The target is an anti-sigma-factor antagonist from Halorhodospira.

Target sequence: MTRAALENGVDGRWRVTGRLELDTVGALWPQGTALFTAEGGVCEIDLAGVERTDSAGVALLIDWTRQARAHGGRLCLCHVPQQLLAIVHASGAEGVLEIADEPA

Starting binder, an 88-residue minibinder: GKKLKFTEPDKIEVGDIEVYEVPVPLDDKERSFVAYWFFNKNGELLAVALYNKDENKVVLEYSEKATKEEKEAIKKILKEKGLEVIEQ

This is the structural model for those sequences.
């Protein structure tokens, strides 16, 4: 069964876990309204728990990023899996997504 | 550069498929990136296409639930938009 979840951690950071792909993004999409924080705020999304993704997963993150910017905020993606990065590069979306690659 | 502008995605119905065209304007450039979302009449997502106009490439992903007929219709829609599809 294909599953994914968007969860807020105790540290205030959002996480996406599971399979971030076409069969799950439709259910995740409306949950993104929780990510559109107050003006000027940065919402960090931890992607370390993403087990598998495809181009639909990237499309979801792009739309969430667009909506966050429209609400005066920003999304920043951290711990981006290599599979997801490969799709971002293959689609040319690296200029759209804000990806944090700062080491801890 | 102009301020970020939130607009509704363009919605087009082609047969039993609803198509959403989601342009992604960038603040410092008119980067031409567009996401296309394809839904059936029941609101189920059938496919997503990521289009990078600068490279003239489309990356297309289908749901495993999409029928062969729906996949063919989606490819036809993209072809009618003049887009070269690269399936993954």
């Amino acid at each position: 069964m294909t599953r994914a979840a968007l969860e807020n951690g105790v540290d205030g950071r959002w996480r996406v876990t599971g399979r971030l792909e076409l069969d799950t993004v439709g259910a995740l999409w409306p949950q993104g309204t929780a990510l559109f924080t107050a003006e000027g705020g940065v919402c960090e999304i931890d992607l370390a728990g993403v087990e598998r993704t495809d181009s639909a997963g990237v499309a979801l993150l792009i739309d969430w990023t667009r909506q966050a910017r429209a609400h005066g905020g920003r999304l920043c993606l951290c711990h981006v899996p290599q599979q997801l990065l490969a799709i971002v590069h293959a689609s040319g979306a690296e200029g759209v997504l804000e990806i944090a690659d700062e080491p801890a | 550069g102009k301020k970020l502008k939130f607009t509704e995605p363009d919605k087009i119905e082609v047969g039993d498929i609803e198509v959403y065209e989601v342009p992604v304007p960038l603040d410092d450039k008119e980067r031409s990136f567009v996401a296309y979302w394809f839904f059936n009449k029941n609101g189920e997502l059938l496919a997503v296409a990521l289009y990078n106009k600068d490279e003239n490439k489309v990356v297309l992903e289908y749901s495993e639930k999409a029928t062969k007929e729906e996949k063919e219709a989606i490819k036809k829609i993209l072809k009618e938009k003049g887009l070269e599809v690269i399936e993954q």

All structures and verdicts on binding here come from computer predictions, not from measurements.

## Variant 1: Y20M, W37F

Swap Y20M and W37F into the starting design, the first parent, and predicted binding ends up weaker. Binder W37, on strand 3, lies against target W29, A59 and L60; the smaller F37 keeps W29 and A59 but misses L60. Position 20, on strand 2, has no lasting contact either way, and binder E61 loses target L22. Reduced hydrophobic coverage may contribute, but neither mutation is tested alone.

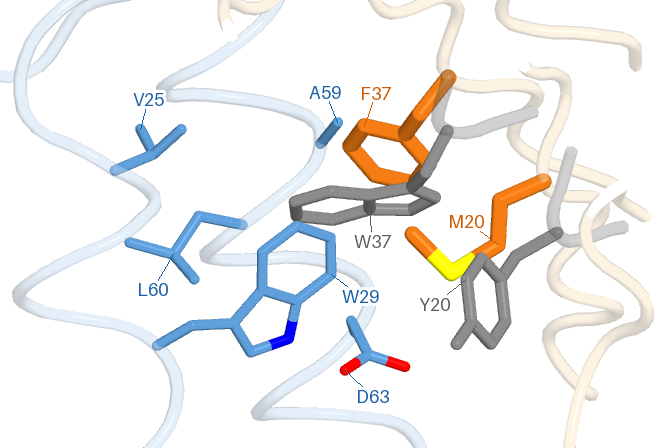
W37F and Y20M near target W29, A59 and L60, with old side chains gray, new ones orange and target residues blue. These views use one predicted model apiece and draw its polar contacts as dashes; the text follows the consensus of the predictions, so the two can differ.

## Variant 2: L50Y, N52T

Under L50Y and N52T, predicted binding is far worse, and the binder cannot be placed reliably. In the parent, L50 on strand 4 nestles among target S55, V58, A59 and S91, while loop residue N52 only grazes target S91 and G92. Tyrosine is plausibly too bulky for leucine's niche, though N52T may also matter.

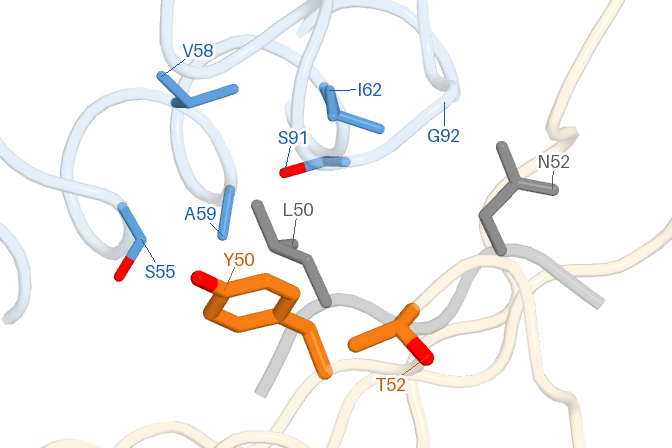
L50Y and N52T beside target S55, V58, A59, S91 and G92.

## Variant 3: K5H, F33L, W37F, V59L

Relative to the parent, K5H, F33L, W37F and V59L are predicted to favor complex formation. Position 5 stays clear of the target. Loop residue F33 touches target I62, G92, A93 and V96, whereas L33 keeps only A93, and F37 again gives up target L60. On strand 5, V59L trades target S91 for S55, and binder L45 gains target V25 and G26.

Smaller rings or side chains at 33 and 37 may let the binder settle differently, but no mutation can be singled out. All four carry forward into the new parent.

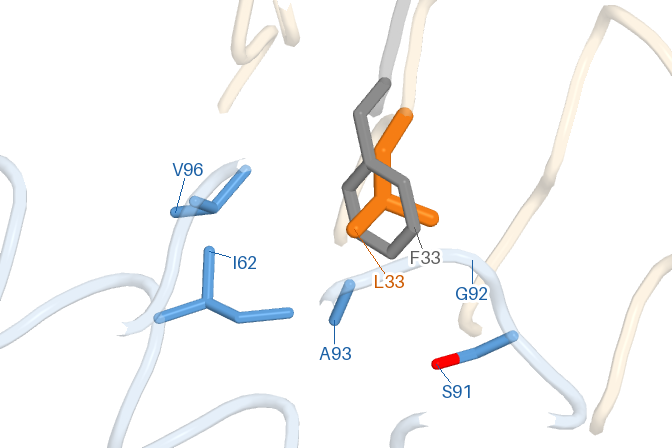
F33L beside target I62, G92, A93 and V96.

## Variant 4: F39Y, Y62H

With F39Y and Y62H, the binder is expected to be much weaker, and no dependable complex emerges. The parent's F39, on strand 3, rests against target W29, and its Y62, on strand 5, skims target L22. A hydroxyl at 39 could be costly to bury against tryptophan, although histidine at 62 could also be responsible.

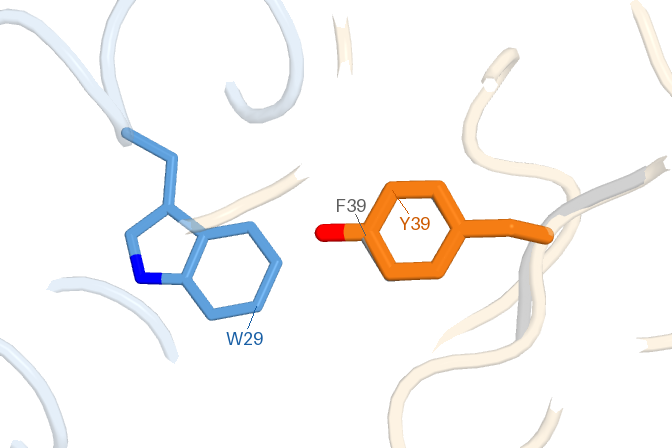
F39Y beside target W29, with the variant laid onto the earlier design's pose.

## Variant 5: Y20M, L46A

Under Y20M and L46A, modelled binding is better. Binder position 20 now meets target W29 as either tyrosine or methionine, and position 46, on strand 4, brushes target L22 before and after. Elsewhere, binder L4 gains target R69 and binder E64 forms a backbone hydrogen bond with target D23. Binder L45 loses target G26, and binder E61 loses its hydrogen bond to target S55.

These exchanges do not clearly explain the gain. Y20M also appears in the weaker variant 1, so its setting or partner matters. This variant becomes the parent.

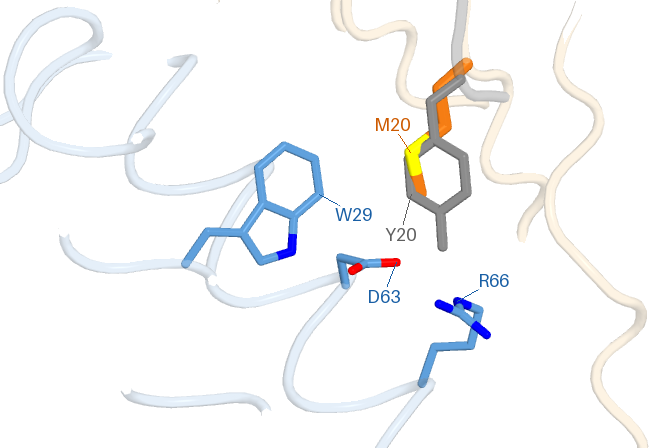
Y20M near target W29, D63 and R66.

## Variant 6: L59A, E61R

L59A and E61R seem, in the prediction, to disfavor complex formation. Binder E61, on strand 5, touches target S55 and sits near the like charge of target D54. R61 turns that apparent repulsion into a salt bridge but leaves S55. A59 loses leucine's light touches on target S55, I87, A90 and S91, and binder E64's bond to target D23 disappears. An attractive new charge pair does not guarantee a better design.

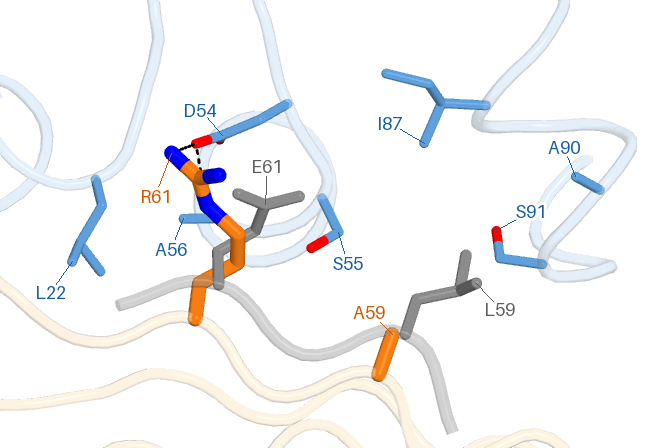
E61R and L59A near target D54, S55, I87, A90 and S91.

## Variant 7: R31K, F37H

Swap in R31K and F37H and predicted binding falls steeply. Binder F37 lies against target W29 and A59, but H37 only grazes A59. In the loop, K31 loses arginine's faint contact with target G92, and binder L45 lets go of target V25. The smaller, more polar histidine ring probably suits this hydrophobic patch poorly.

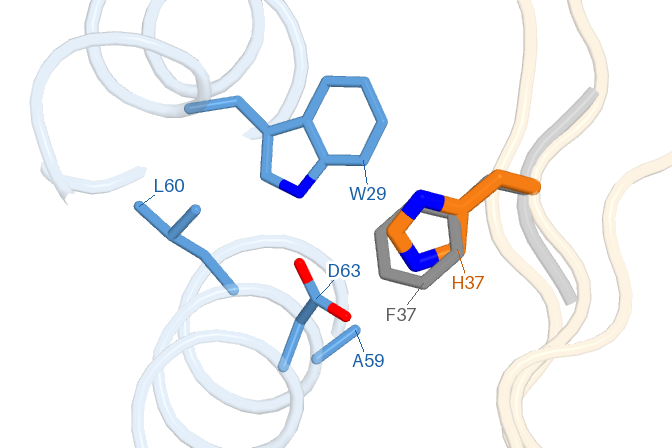
F37H near target W29, A59 and L60.

## Variant 8: F37P, E61L

Under F37P and E61L, computed binding is far worse. Binder P37 keeps target W29 but loses A59, and proline lacks the backbone NH used in strand pairing. L61 removes the like charge near target D54 and retains S55.

The binder shifts: its A35, L45 and V48 gain target A59, G26 and W29 respectively, while its L4, M20 and V24 lose target R69, W29 and V96. Losing the ring at 37 is a plausible cause.

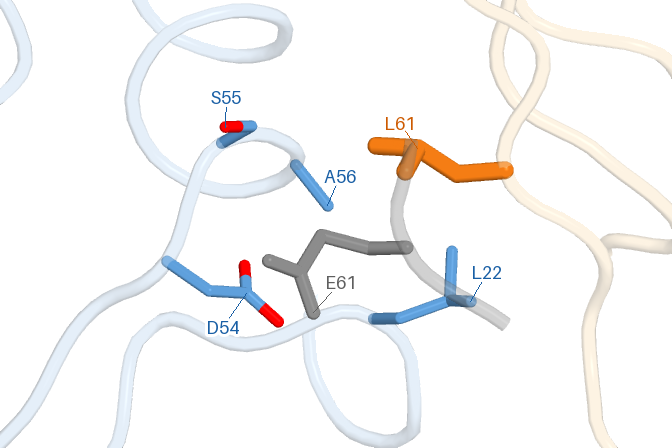
E61L near target L22, D54 and S55.

## Variant 9: E30H, S63D

Relative to the parent, E30H and S63D are predicted to disfavor the complex. Binder position 30 makes no lasting contact either way. Loop residue S63 hydrogen-bonds to target D23, while its replacement leans on target L22 instead, perhaps because two carboxylates repel. Binder E61 regains its bond to target S55, but binder L4, L45 and E64 lose target R69, L22 and D23 respectively.

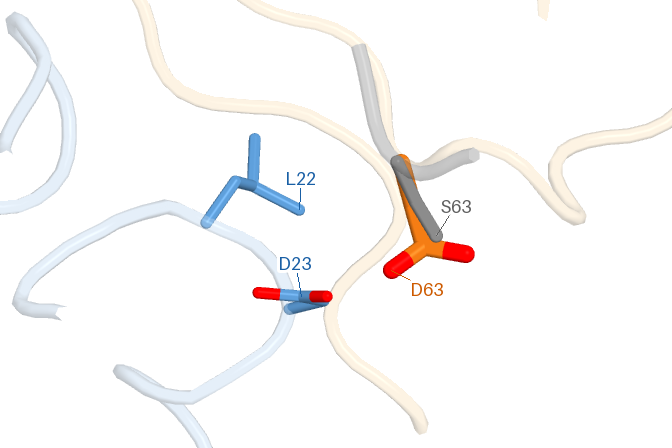
S63D beside target L22 and D23.

## Variant 10: M20L, F37V

With M20L and F37V, the binder is expected to end up much weaker. Binder L20 loses methionine's contact with target W29, and the short V37 keeps W29 but misses A59. Binder F39 also leaves W29, and binder L4 and L45 lose target R69 and V25. Binder V22 and P23 gain target D63 and R66, apparently too little to offset the thinner cover around W29.

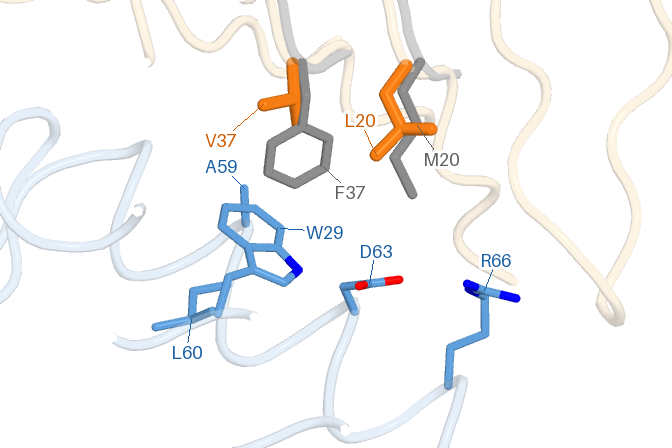
F37V and M20L near target W29, A59 and D63.

## Variant 11: L33E, S63R

Under L33E and S63R, predicted binding is worse. The binder docks differently: E33 hydrogen-bonds to target S55, where L33 touches target S91 and A93. R63 gives up serine's bond to target D23, bonding to the backbone of target G26 and lying along G26 and P30. These new bonds belong to another arrangement, so they say little about the original site.

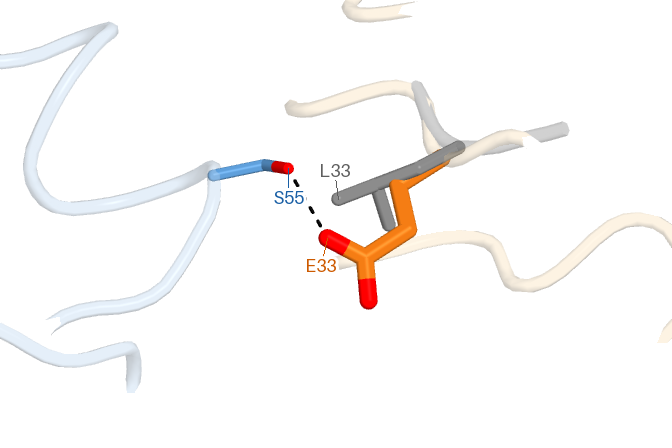
L33E beside target S55, with the old binder laid onto the new pose.

## Variant 12: F39Y, A47T, Y62K, S63T

F39Y, A47T, Y62K and S63T are computed to strongly disfavor the complex, leaving its arrangement uncertain. In the parent, F39 meets target W29, A47 and Y62 skim target L22, and S63 bonds to target D23. As in variant 4, F39Y arrives with a change at 62, so their effects cannot be separated.

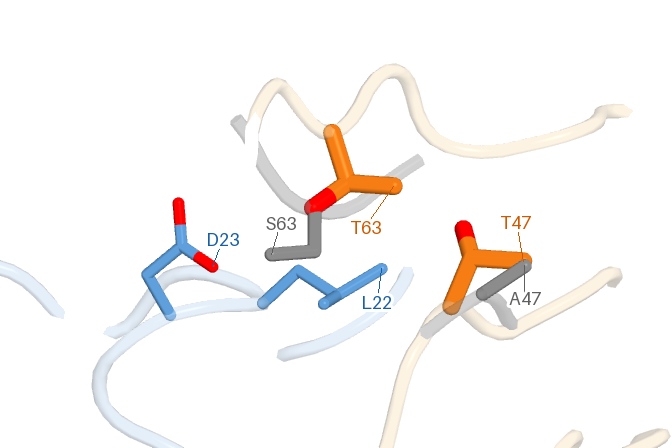
S63T and A47T near target L22 and D23, with the variant laid onto the earlier design's pose.

## Variant 13: T7E, L45N

Swap in T7E and L45N and predicted binding is much weaker, with no trustworthy docking. Binder T7 only brushes target R66, whereas loop residue L45 presses against target L22 and V25. Putting a polar amide against those hydrophobic side chains is the likelier problem.

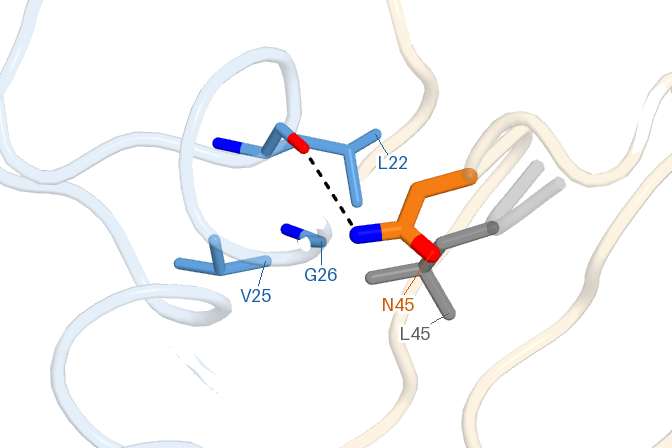
L45N beside target L22, V25 and G26.

## Variant 14: L4Y, L50Y

Under L4Y and L50Y, modelled binding is far worse, and the binder's position is again unresolved. The parent's L4 lies along target R69, and its L50 fits among target S55, V58, A59 and S91. L50Y has now fared badly with different partners, strengthening the inference that this niche lacks room for tyrosine.

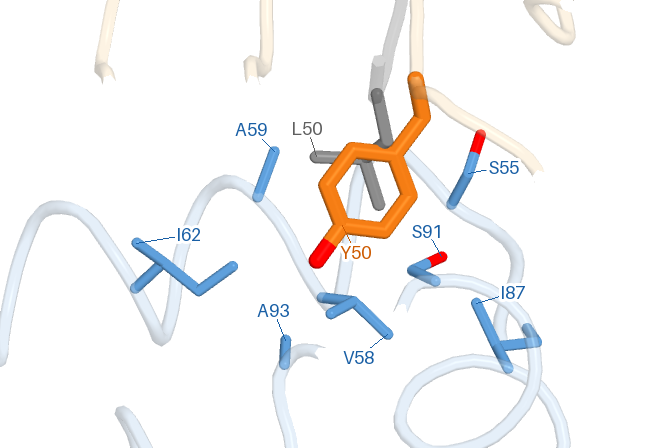
L50Y among target S55, V58, A59 and S91.

## Variant 15: L4E, L45M, A46Y, L59T

Relative to the parent, L4E, L45M, A46Y and L59T are predicted to strongly disfavor binding. Binder E4 loses target R69 despite their opposite charges. M45 keeps target V25 but exchanges L22 for W29, and Y46 only skims L22, as alanine does. Of leucine's light contacts, T59 retains just target S55. Binder L33 and E64 also lose target S91 and D23. The losses are too scattered to blame on one mutation.

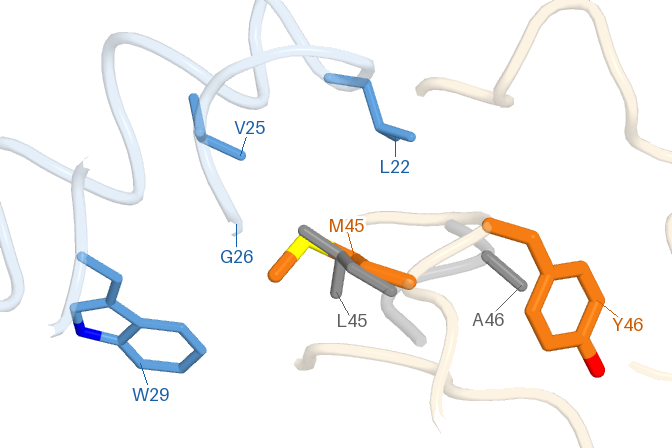
L45M and A46Y near target L22, V25 and W29.

## Variant 16: F37W, V48K

With F37W and V48K, expected binding drops sharply, and no reliable complex forms in the model. In the parent, F37 meets target W29 and A59, and V48, on strand 4, touches target L22 and A56. The starting design accommodates W37, so suspicion falls mainly on lysine, a long, charged side chain in a hydrophobic spot.

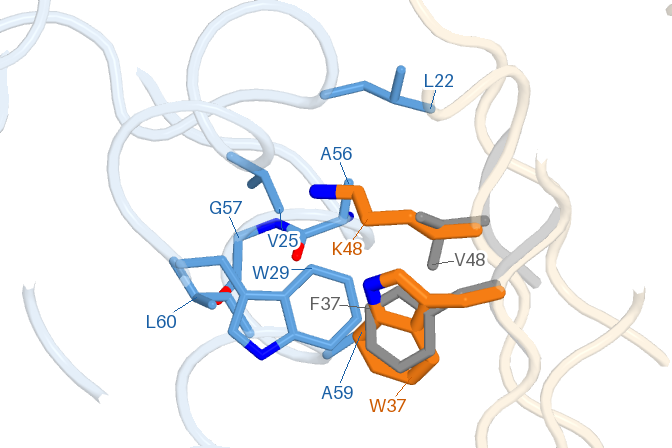
F37W and V48K near target L22, W29, A56 and A59, with the variant laid onto the earlier design's pose.

## Variant 17: L26F, V34A

Under L26F and V34A, predicted binding is better. Neither old side chain has a lasting target contact in the parent. Now F26 reaches from its loop to target V96, and A34, on strand 3, meets target I62, perhaps because its small size allows a closer approach.

Binder V22 and P23 gain target D63 and R66, and binder K53 forms a backbone-to-backbone hydrogen bond with target A90. Binder L4 loses target R69, and binder L33 leaves target S91 and A93. The added hydrophobic contact plausibly outweighs these losses, and both mutations pass into the new parent.

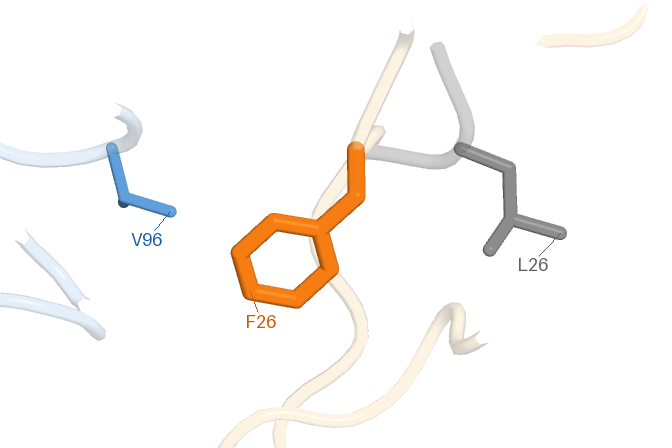
L26F beside target V96, with the old binder laid onto the new pose.

## Variant 18: A46I, Y62I

A46I and Y62I are predicted to favor complex formation. Both binder positions only graze target L22, before and after. Binder S63 and E64 lose their hydrogen bonds to target D23, while E64's like charge also moves clear of D23. The contacts offer no clear explanation, though isoleucine's preference for strands might steady the sheet. This variant becomes the parent.

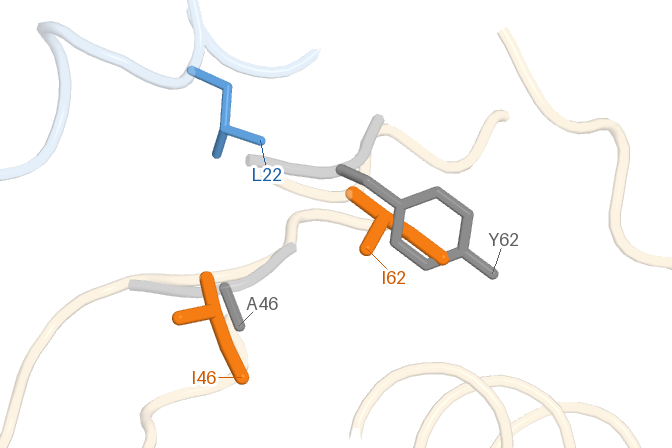
A46I and Y62I near target L22.

## Variant 19: S32K, A73T

Swap in S32K and A73T and the binder is predicted to bind about like the parent. Neither loop position 32 nor helix position 73 makes lasting target contact, before or after, which fits the neutral result. The parent stays.

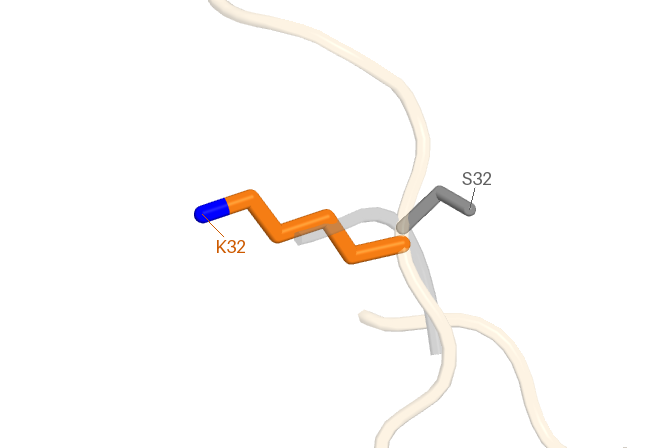
S32K, with no target residue close enough to be drawn.

## The final design

Variant 18 is the best overall, with a confidently modelled interface and far better predicted binding than the start. It carries K5H, Y20M, L26F, F33L, V34A, W37F, L46I, V59L and Y62I.

Final sequence: GKKLHFTEPDKIEVGDIEVMEVPVPFDDKERSLAAYFFFNKNGELIAVALYNKDENKVLLEISEKATKEEKEAIKKILKEKGLEVIEQ

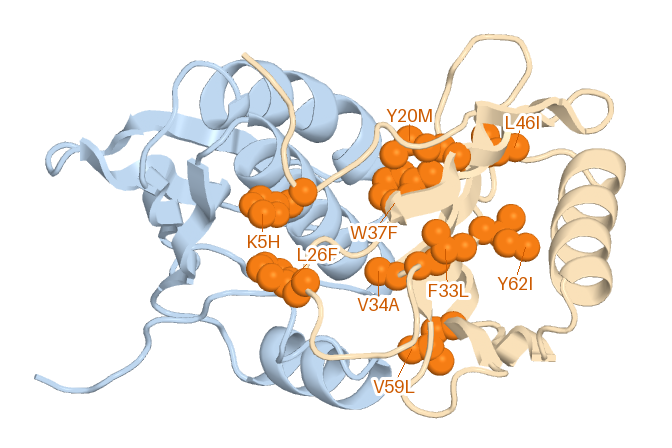
The whole final complex, with the target pale blue, the binder pale orange and side chains that differ from the start as orange spheres.

## What this target wants

The predictions favor a hydrophobic binder sheet laid against the target's helices. Since mutations always come in groups, each preference is an inference.

Around target W29 and A59, they favor a large hydrophobic ring at binder 37, flanked by F39 and M20. Compact hydrophobic side chains suit the neighboring sites: binder L45 against target L22, V25 and G26, binder V48 against target A56, and binder L50 among target S55, V58, A59 and S91. Binder F26 extends the interface to target T65, R69 and V96, while the small A34 sits against target I62. Isoleucines at binder 46 and 62 are favored together, despite little direct contact.

At the rim, binder K29, R31 and K53 hydrogen-bond to the backbone of target G92, S91 and A90 respectively. Binder E61 bonds to target S55 and is tolerated near D54, and hydrogen bonds to target D23 appear dispensable.

The predictions argue against histidine, proline or valine at binder 37, tyrosine at 50 and possibly 39, and polar or charged side chains at 45 and 48. Overall, they favor preserving the hydrophobic fit over adding salt bridges or hydrogen bonds.